The target was a GNAT family acetyltransferase from Streptococcus uberis. The binding site centred on its D50–A55 loop and the adjoining strand residue L57, flanked by a helix running through S8, P11 and A15 and by a patch around D84 and Q88.

Target sequence: MIRKVQISDAPAIKALCRDALGYDADLDLVRQQIEKLCQDPKHHSFVYLDPSTQALLGYVEVEVYDCFYSPTGLNVLGLAVLEDAQGQGIGKQLMTFLEAWARDHAYPFIRLNSALHREDAHAFYQKLGYDGQKLQKRFIKELSVND

The starting design was a 78-residue minibinder with three helices: MSEEEIERMIREELESMTREEQEEHLERKLRIANVALRLLRAGADEEANRAQQEHIRKAIRVLYRILSEKFGPQYRER

Structure prediction before any mutation:
Amino acid sequence: MIRKVQISDAPAIKALCRDALGYDADLDLVRQQIEKLCQDPKHHSFVYLDPSTQALLGYVEVEVYDCFYSPTGLNVLGLAVLEDAQGQGIGKQLMTFLEAWARDHAYPFIRLNSALHREDAHAFYQKLGYDGQKLQKRFIKELSVND
Amino acid sequence: MSEEEIERMIREELESMTREEQEEHLERKLRIANVALRLLRAGADEEANRAQQEHIRKAIRVLYRILSEKFGPQYRER
Repeated sequence: MIRKVQISDAPAIKALCRDALGYDADLDLVRQQIEKLCQDPKHHSFVYLDPSTQALLGYVEVEVYDCFYSPTGLNVLGLAVLEDAQGQGIGKQLMTFLEAWARDHAYPFIRLNSALHREDAHAFYQKLGYDGQKLQKRFIKELSVND
Repeated sequence: MSEEEIERMIREELESMTREEQEEHLERKLRIANVALRLLRAGADEEANRAQQEHIRKAIRVLYRILSEKFGPQYRER
């Protein structure tokens, strides 16, 4: 079963991000972000629940991708499936749901970046019809913020 | 959801499967449910996810009951 993220999902999402993506954010941060982003019309997120156990087994989150030289589309910020639940088509169901949702909301494309070392993820997206030929280098600079 | 409703849903999942497929499906679902429960229990805010944990525990009990019934007492929960 796929539904929109709720703030009560925060403990499960934190655990899933650590298990599947290697990000171990504080629970308070995860709650604050979900609460804020659930009210943001430019952010959309969905969870996959096992129908009988209600276990949260995966999620996908997107932002509206909008810039001067492109039609408005969606950028995938994250896709995670519980490691022990991988290989059961959950990722495909989430992406298939997202593609249908995007069409219903008149978004003509979905794009994403995947880190170069994530070869299994690359194969997954290619089987779903995503073009992965373009490479990009990530640059980041930490900035000092008062207080 | 009650245990009766959980059991009905799980048995519906099995209707299209061979006996061998049913055992594999139930074992996988049980393993995944246990992992999900362990991850929730390891969280700092156990109170916020208590209802989720209780539902998963109900499902685990139902899974053990069905496995024991269909495939033998080696599946009994301890």

All structures and binding outcomes here came from computation, not from experiment. Each step mutated the parent sequence, meaning the best design up to that point, and was compared with it. From here on, residues belong to the binder unless marked as the target's.

## Step 1: N49L + H55A

In helix 3, N49 rested on target P11, while H55 hydrogen-bonded to the backbone of target S52 and lay against target T53 and Q54. The pair of mutations was predicted to weaken binding. L49 kept the proline contact, but A55 only grazed the loop. Losing the histidine's hydrogen bond may have outweighed gains elsewhere, including a salt bridge from E46 to target R31.

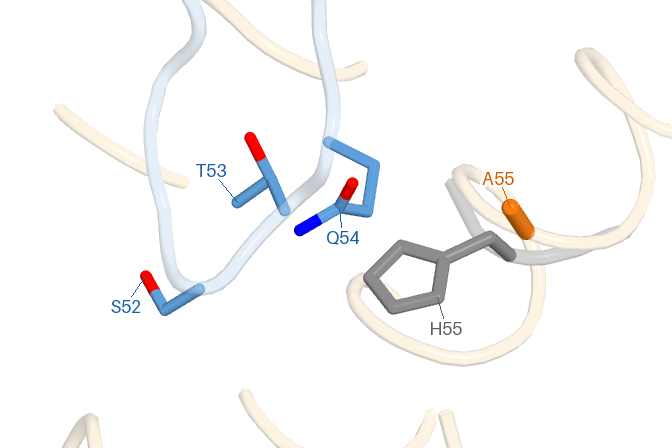
H55A beside target S52, T53 and Q54, with the old side chain gray, the new one orange and target residues blue. Throughout, dashed lines are the polar contacts of just the one model drawn; a bond that most other predictions lack is treated as absent in the text.

## Step 2: E15A + N34Q + I56F

E15 in helix 1 and N34 in helix 2 had no steady target contact, and I56 in helix 3 sat on target A55. The modelled interaction got stronger, and this variant became the parent sequence. F56 covered both Q54 and A55 of the target, and I32 reached target L82, although some packing was lost elsewhere. The broader aromatic side chain plausibly helped, but it was not tested alone.

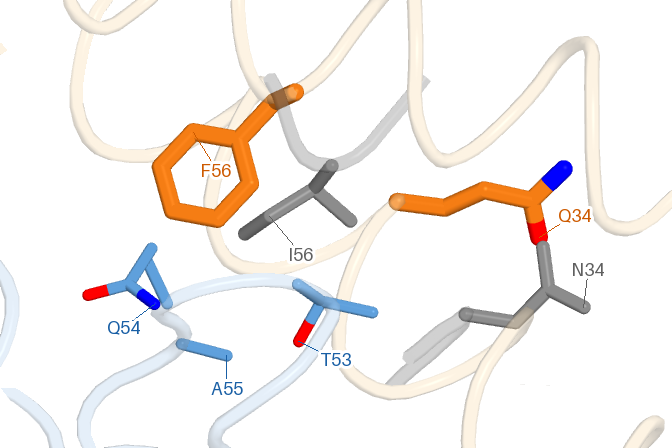
I56F and N34Q, shown with target T53, Q54 and A55.

## Step 3: I6H + I10L

Both helix 1 isoleucines faced target S52, I6 brushing it and I10 packing against it. The calculation strongly disfavored the variant, which had no reliable bound arrangement. Added polarity at position 6 or altered branching at position 10 may have spoiled the fit against the loop.

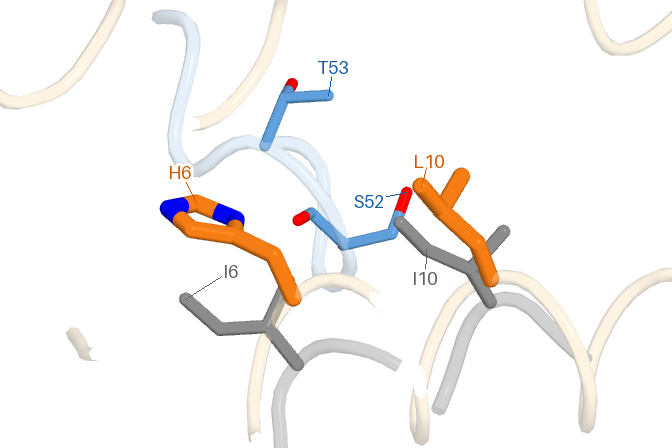
I6H and I10L near target S52 and T53.

## Step 4: M9L + H55N

M9 in helix 1 lay over target P51 and S52. H55 now hydrogen-bonded to the backbone of target T53 and leaned on target Q54. These mutations were predicted to improve binding and were both carried forward. L9 held on to target S52, N55 preserved the hydrogen bond, and M1 came to rest on target Q54. Unlike alanine, asparagine offered a compact polar group for the loop backbone, though its share of the gain was uncertain.

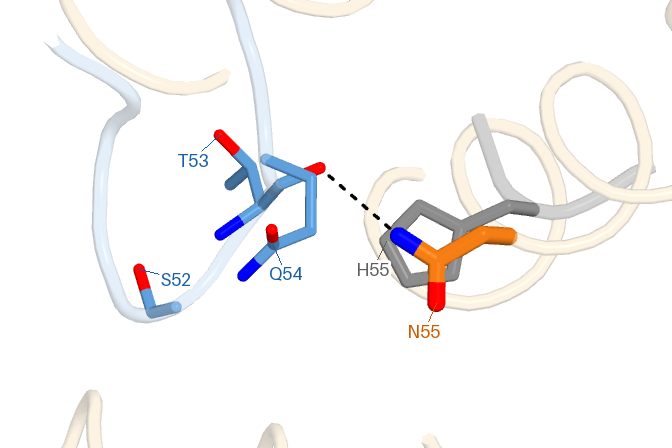
H55N next to target S52, T53 and Q54.

## Step 5: E13F + K29Q + F56Y

E13 in helix 1 sat near the similarly charged target D50. K29 in helix 2 formed a salt bridge with that aspartate and a hydrogen bond to target S52, and F56 covered target Q54 and A55. The variant was far inferior by the score, and its placement was uncertain. Neutral glutamine could not replace the salt bridge, one possible cause among three simultaneous changes.

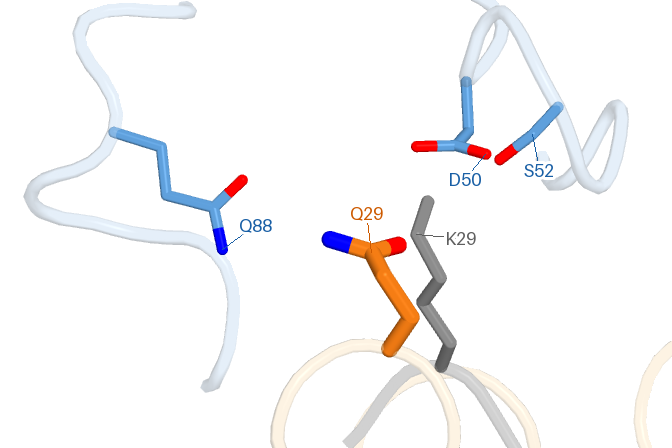
K29Q with target D50, S52 and Q88.

## Step 6: N55R + L63Y

N55 bonded to the backbone of target T53, which L63, further along helix 3, only skimmed. Predicted binding was severely impaired, and no dependable complex emerged. Both replacements were larger and may have crowded the tip of the loop.

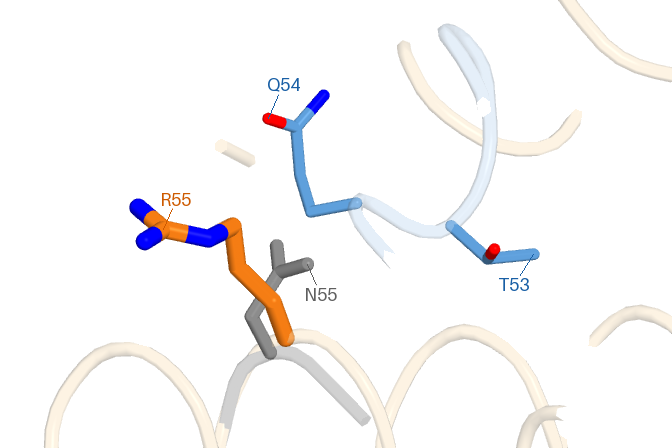
N55R near target T53 and Q54, with the variant overlaid on the earlier design's pose.

## Step 7: E13L + L40F

E13 lay close to target D50, and L40 in helix 2 made glancing contact with target S8. The modelled interaction got weaker. F40 packed against target S8 and P11, while L13 had no steady partner. Removing a like charge and adding packing might have been expected to help, so the contacts did not explain the loss.

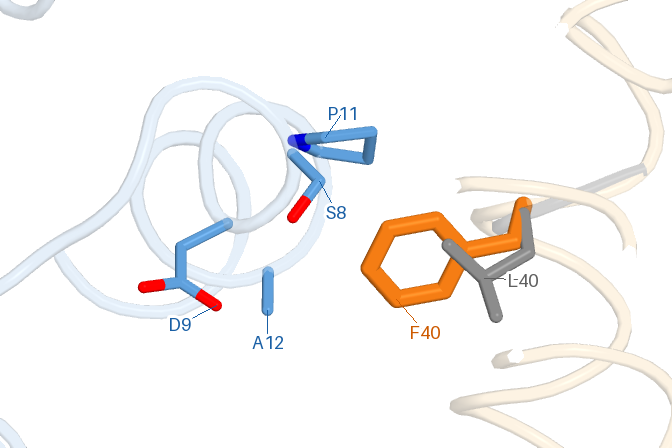
L40F beside target S8, D9, P11 and A12.

## Step 8: L9I + F56R

L9 rested on target S52, and F56 on target Q54 and A55. Together the mutations were predicted to weaken binding sharply. I9 added target P51, and R56 hydrogen-bonded to the backbone of target Q54. However, the binder shifted, N55 lost its hydrogen bond and I32 left target L82. The new contacts apparently did not compensate for that rearrangement.

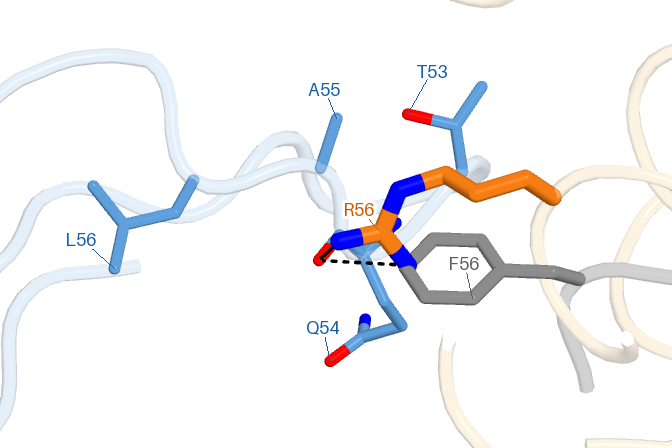
F56R against target T53, Q54, A55 and L56.

## Step 9: I6V + E13R

I6 lightly touched target S52, and E13 neighbored target D50. This combination was heavily disfavored by the calculation and could not be placed with confidence. Arginine looked complementary to the aspartate, but it may have repelled nearby K29, or the shorter valine may have loosened helix 1.

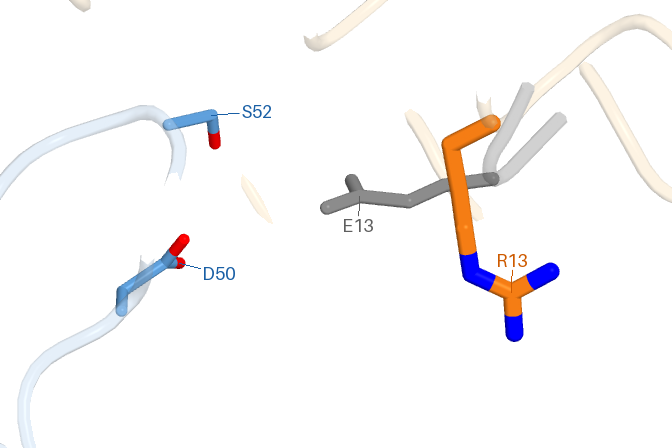
E13R near target D50 and S52.

## Step 10: E13L + D45A

E13 was again mutated beside target D50, this time with D45, which lay in the loop before helix 3 and no longer had a steady target contact. The modelled interaction became much weaker. L13 found no partner, and A45 just grazed target R31. The contacts gave no clear reason, although E13L had now featured in two losses.

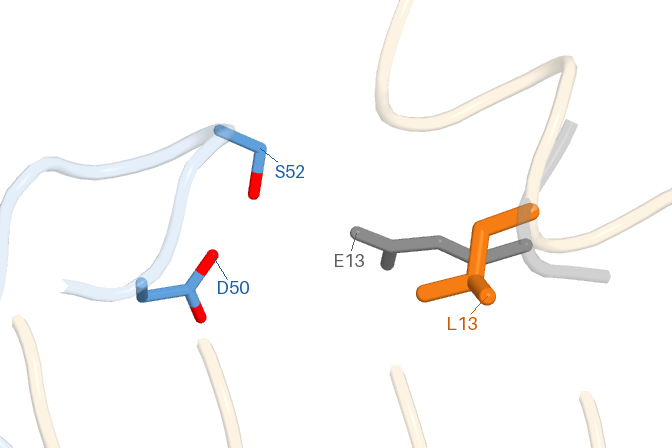
E13L with target D50 and S52.

## Step 11: L9F + F56L

The parent's L9 contacted target S52, while F56 spanned target Q54 and A55. The variant was inferior by the score. F9 added target P51, but L56 reached only target A55. The binder also moved, drawing I10 off target S52 and I32 off target L82. As with arginine, giving up the ring at position 56 coincided with a shift, suggesting that it helped seat the binder.

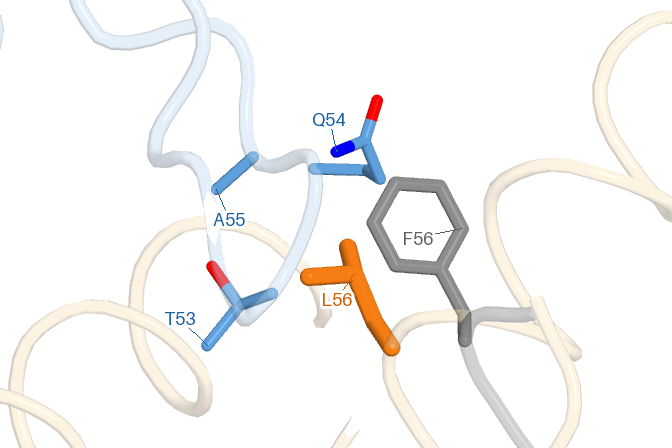
F56L beside target T53, Q54 and A55.

## Step 12: L9Y + I10A

These neighbors in helix 1 both pressed on target S52. Their replacement was predicted to impair binding greatly, leaving no trustworthy docked structure. Enlarging one side chain while truncating the next probably disrupted the surface that met the loop.

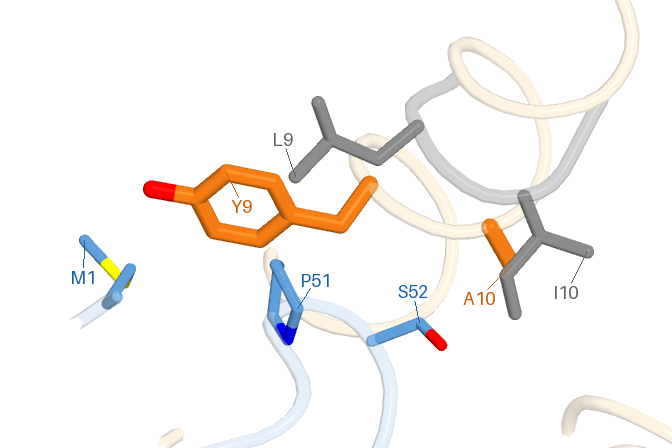
L9Y and I10A with target M1, P51 and S52.

## Step 13: L9F + L40M

L9 sat on target S52, and L40 was at the edge of target S8. The calculation disfavored the pair. F9 again extended to target P51, while M40 remained marginal. The contacts left the decline unexplained, but extra reach at position 9 had once more come without any predicted benefit.

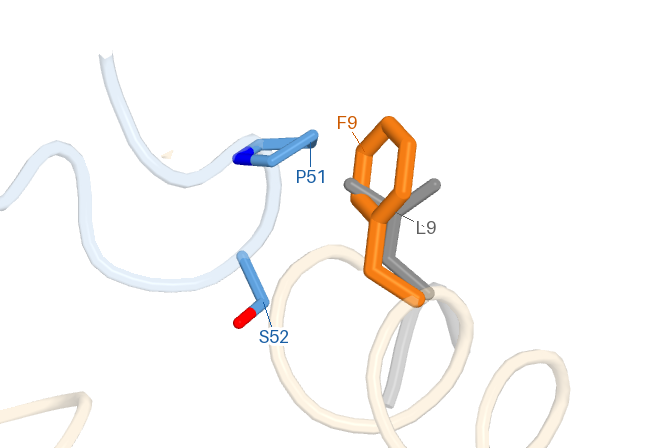
L9F over target P51 and S52.

## Step 14: D45Q + Q52L

D45 had no lasting target contact, and Q52 in helix 3 only brushed target S8. The mutations were predicted to weaken binding substantially. Q45 and L52 were just as peripheral, so the contacts offered no explanation. An effect on the binder's own structure was possible, since aspartate often stabilizes the start of a helix.

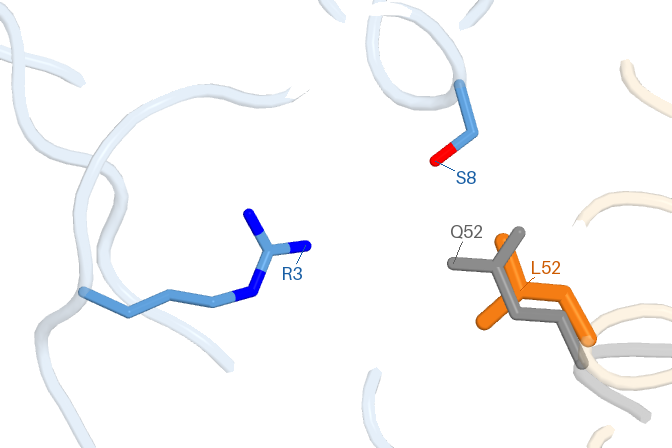
Q52L near target R3 and S8.

## Step 15: E13K + R31E

E13 lay near target D50, and R31 in helix 2 formed a salt bridge with target D84. The double charge reversal was far inferior by the score and gave no convincing binding geometry. E31 would have faced an acidic former partner, a likely penalty that could not be separated from the effect of K13.

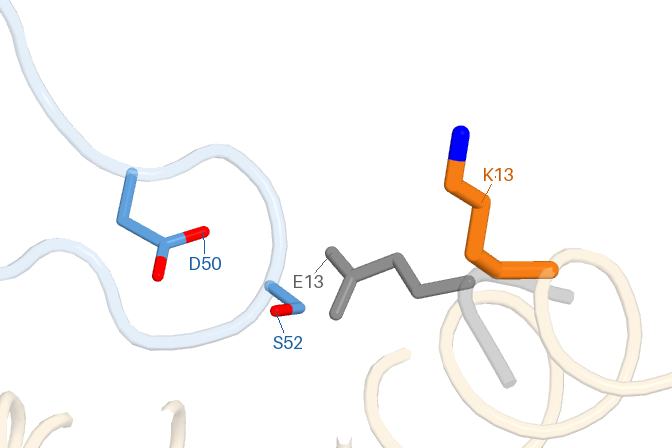
E13K beside target D50 and S52.

## Step 16: I32K + D45N

I32 in helix 2 nestled among target L57, L82 and D84, whereas D45 had no steady target partner. Predicted binding fell steeply, and the binder's position became uncertain. Burying a charged lysine against two leucines was probably costly, although D45N may also have contributed.

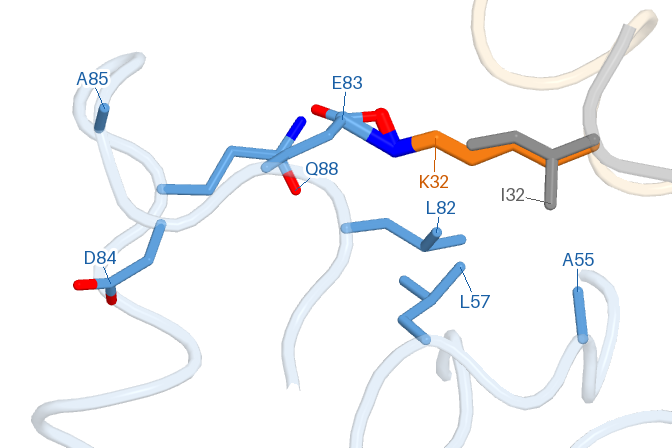
I32K among target A55, L57, L82, E83, D84, A85 and Q88.

## Step 17: S2T + V35Y

Neither S2, near the N terminus, nor V35 in helix 2 held a steady target contact in the parent sequence. The pair was predicted to strengthen binding and was carried forward. Y35 packed against target L82 and hydrogen-bonded to target R18 and D19, while T2 stayed free of the target. Tyrosine's long reach and polar tip suited this mixed surface, making it the likelier contributor, though it was not isolated.

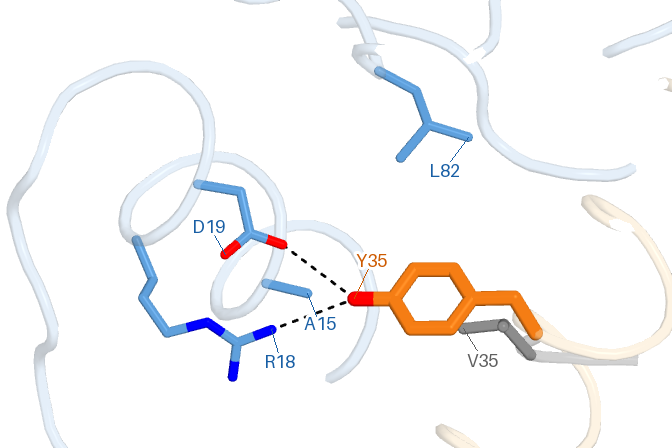
V35Y with target A15, R18, D19 and L82.

## Step 18: E12A + S68E

E12 in helix 1 and S68 in helix 3 both lacked lasting target contacts. The modelled interaction was essentially unchanged, and the parent sequence was kept. Neither replacement engaged the target, consistent with positions outside the interface.

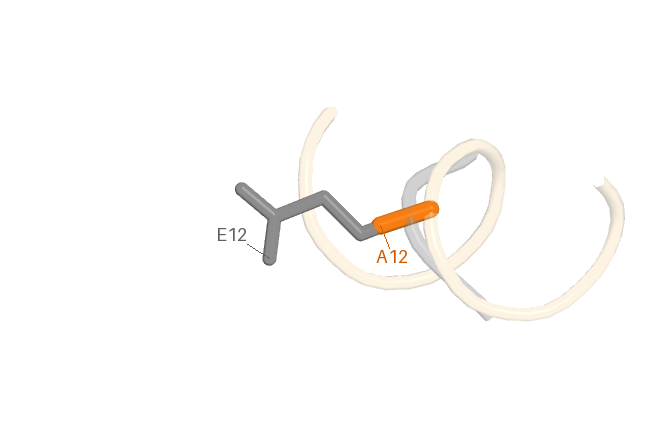
E12A, with no target residue close enough to be drawn.

## Step 19: E46G + K58S

E46 and K58, both in helix 3, had no regular partner on the target. The variant was about equal by the score and was not adopted. G46 and S58 made no steady contacts either, which probably explained the tolerance.

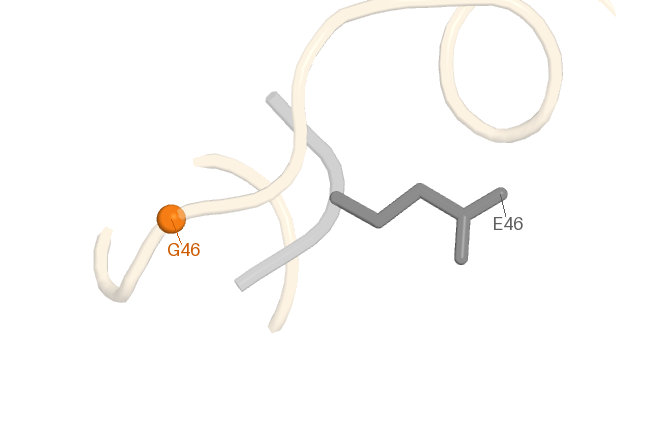
E46G, with the old binder overlaid on the new pose and no target residue near enough to show.

## The final design

The best design came from step 17 and carried S2T + M9L + E15A + N34Q + V35Y + H55N + I56F. It was far superior to the start by the score, and its interface was modelled with confidence.

Final sequence: MTEEEIERLIREELASMTREEQEEHLERKLRIAQYALRLLRAGADEEANRAQQENFRKAIRVLYRILSEKFGPQYRER

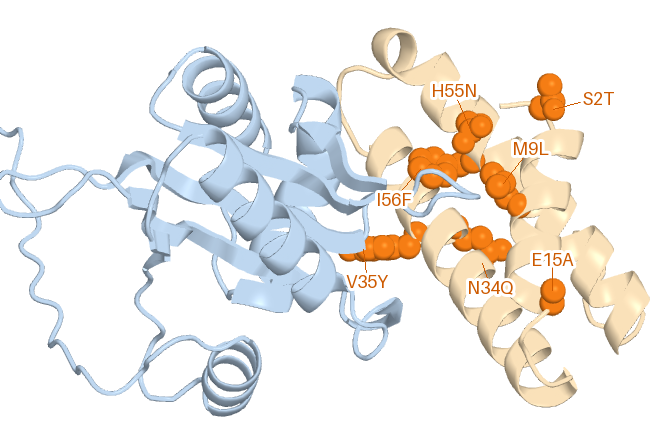
The whole final complex, with the target pale blue, the binder pale orange and side chains that differ from the start as orange spheres.

## What the target favored

The predictions favored enclosing the target's D50–A55 loop. This took aliphatic L9 and I10 against target S52, a lysine at 29 for target D50, a compact hydrogen-bonding residue at 55 for the target T53 backbone, and phenylalanine at 56 over target Q54 and A55. Glutamate was worth keeping at 13. Despite the neighboring like charge, it hydrogen-bonded to target S52 in the final model, and every variant replacing it fared worse.

Along helix 2, the calculations favored arginine at 31 for target D84, hydrophobic isoleucine at 32 for target L57 and L82, and tyrosine at 35 to reach target R18 and D19.

They argued against breaking the salt bridges, placing a charge at 32 or 56, adding bulk at 9 or 55, and replacing I10 or D45. Because mutations were always tested in combination, these preferences remained inferences rather than single-residue effects.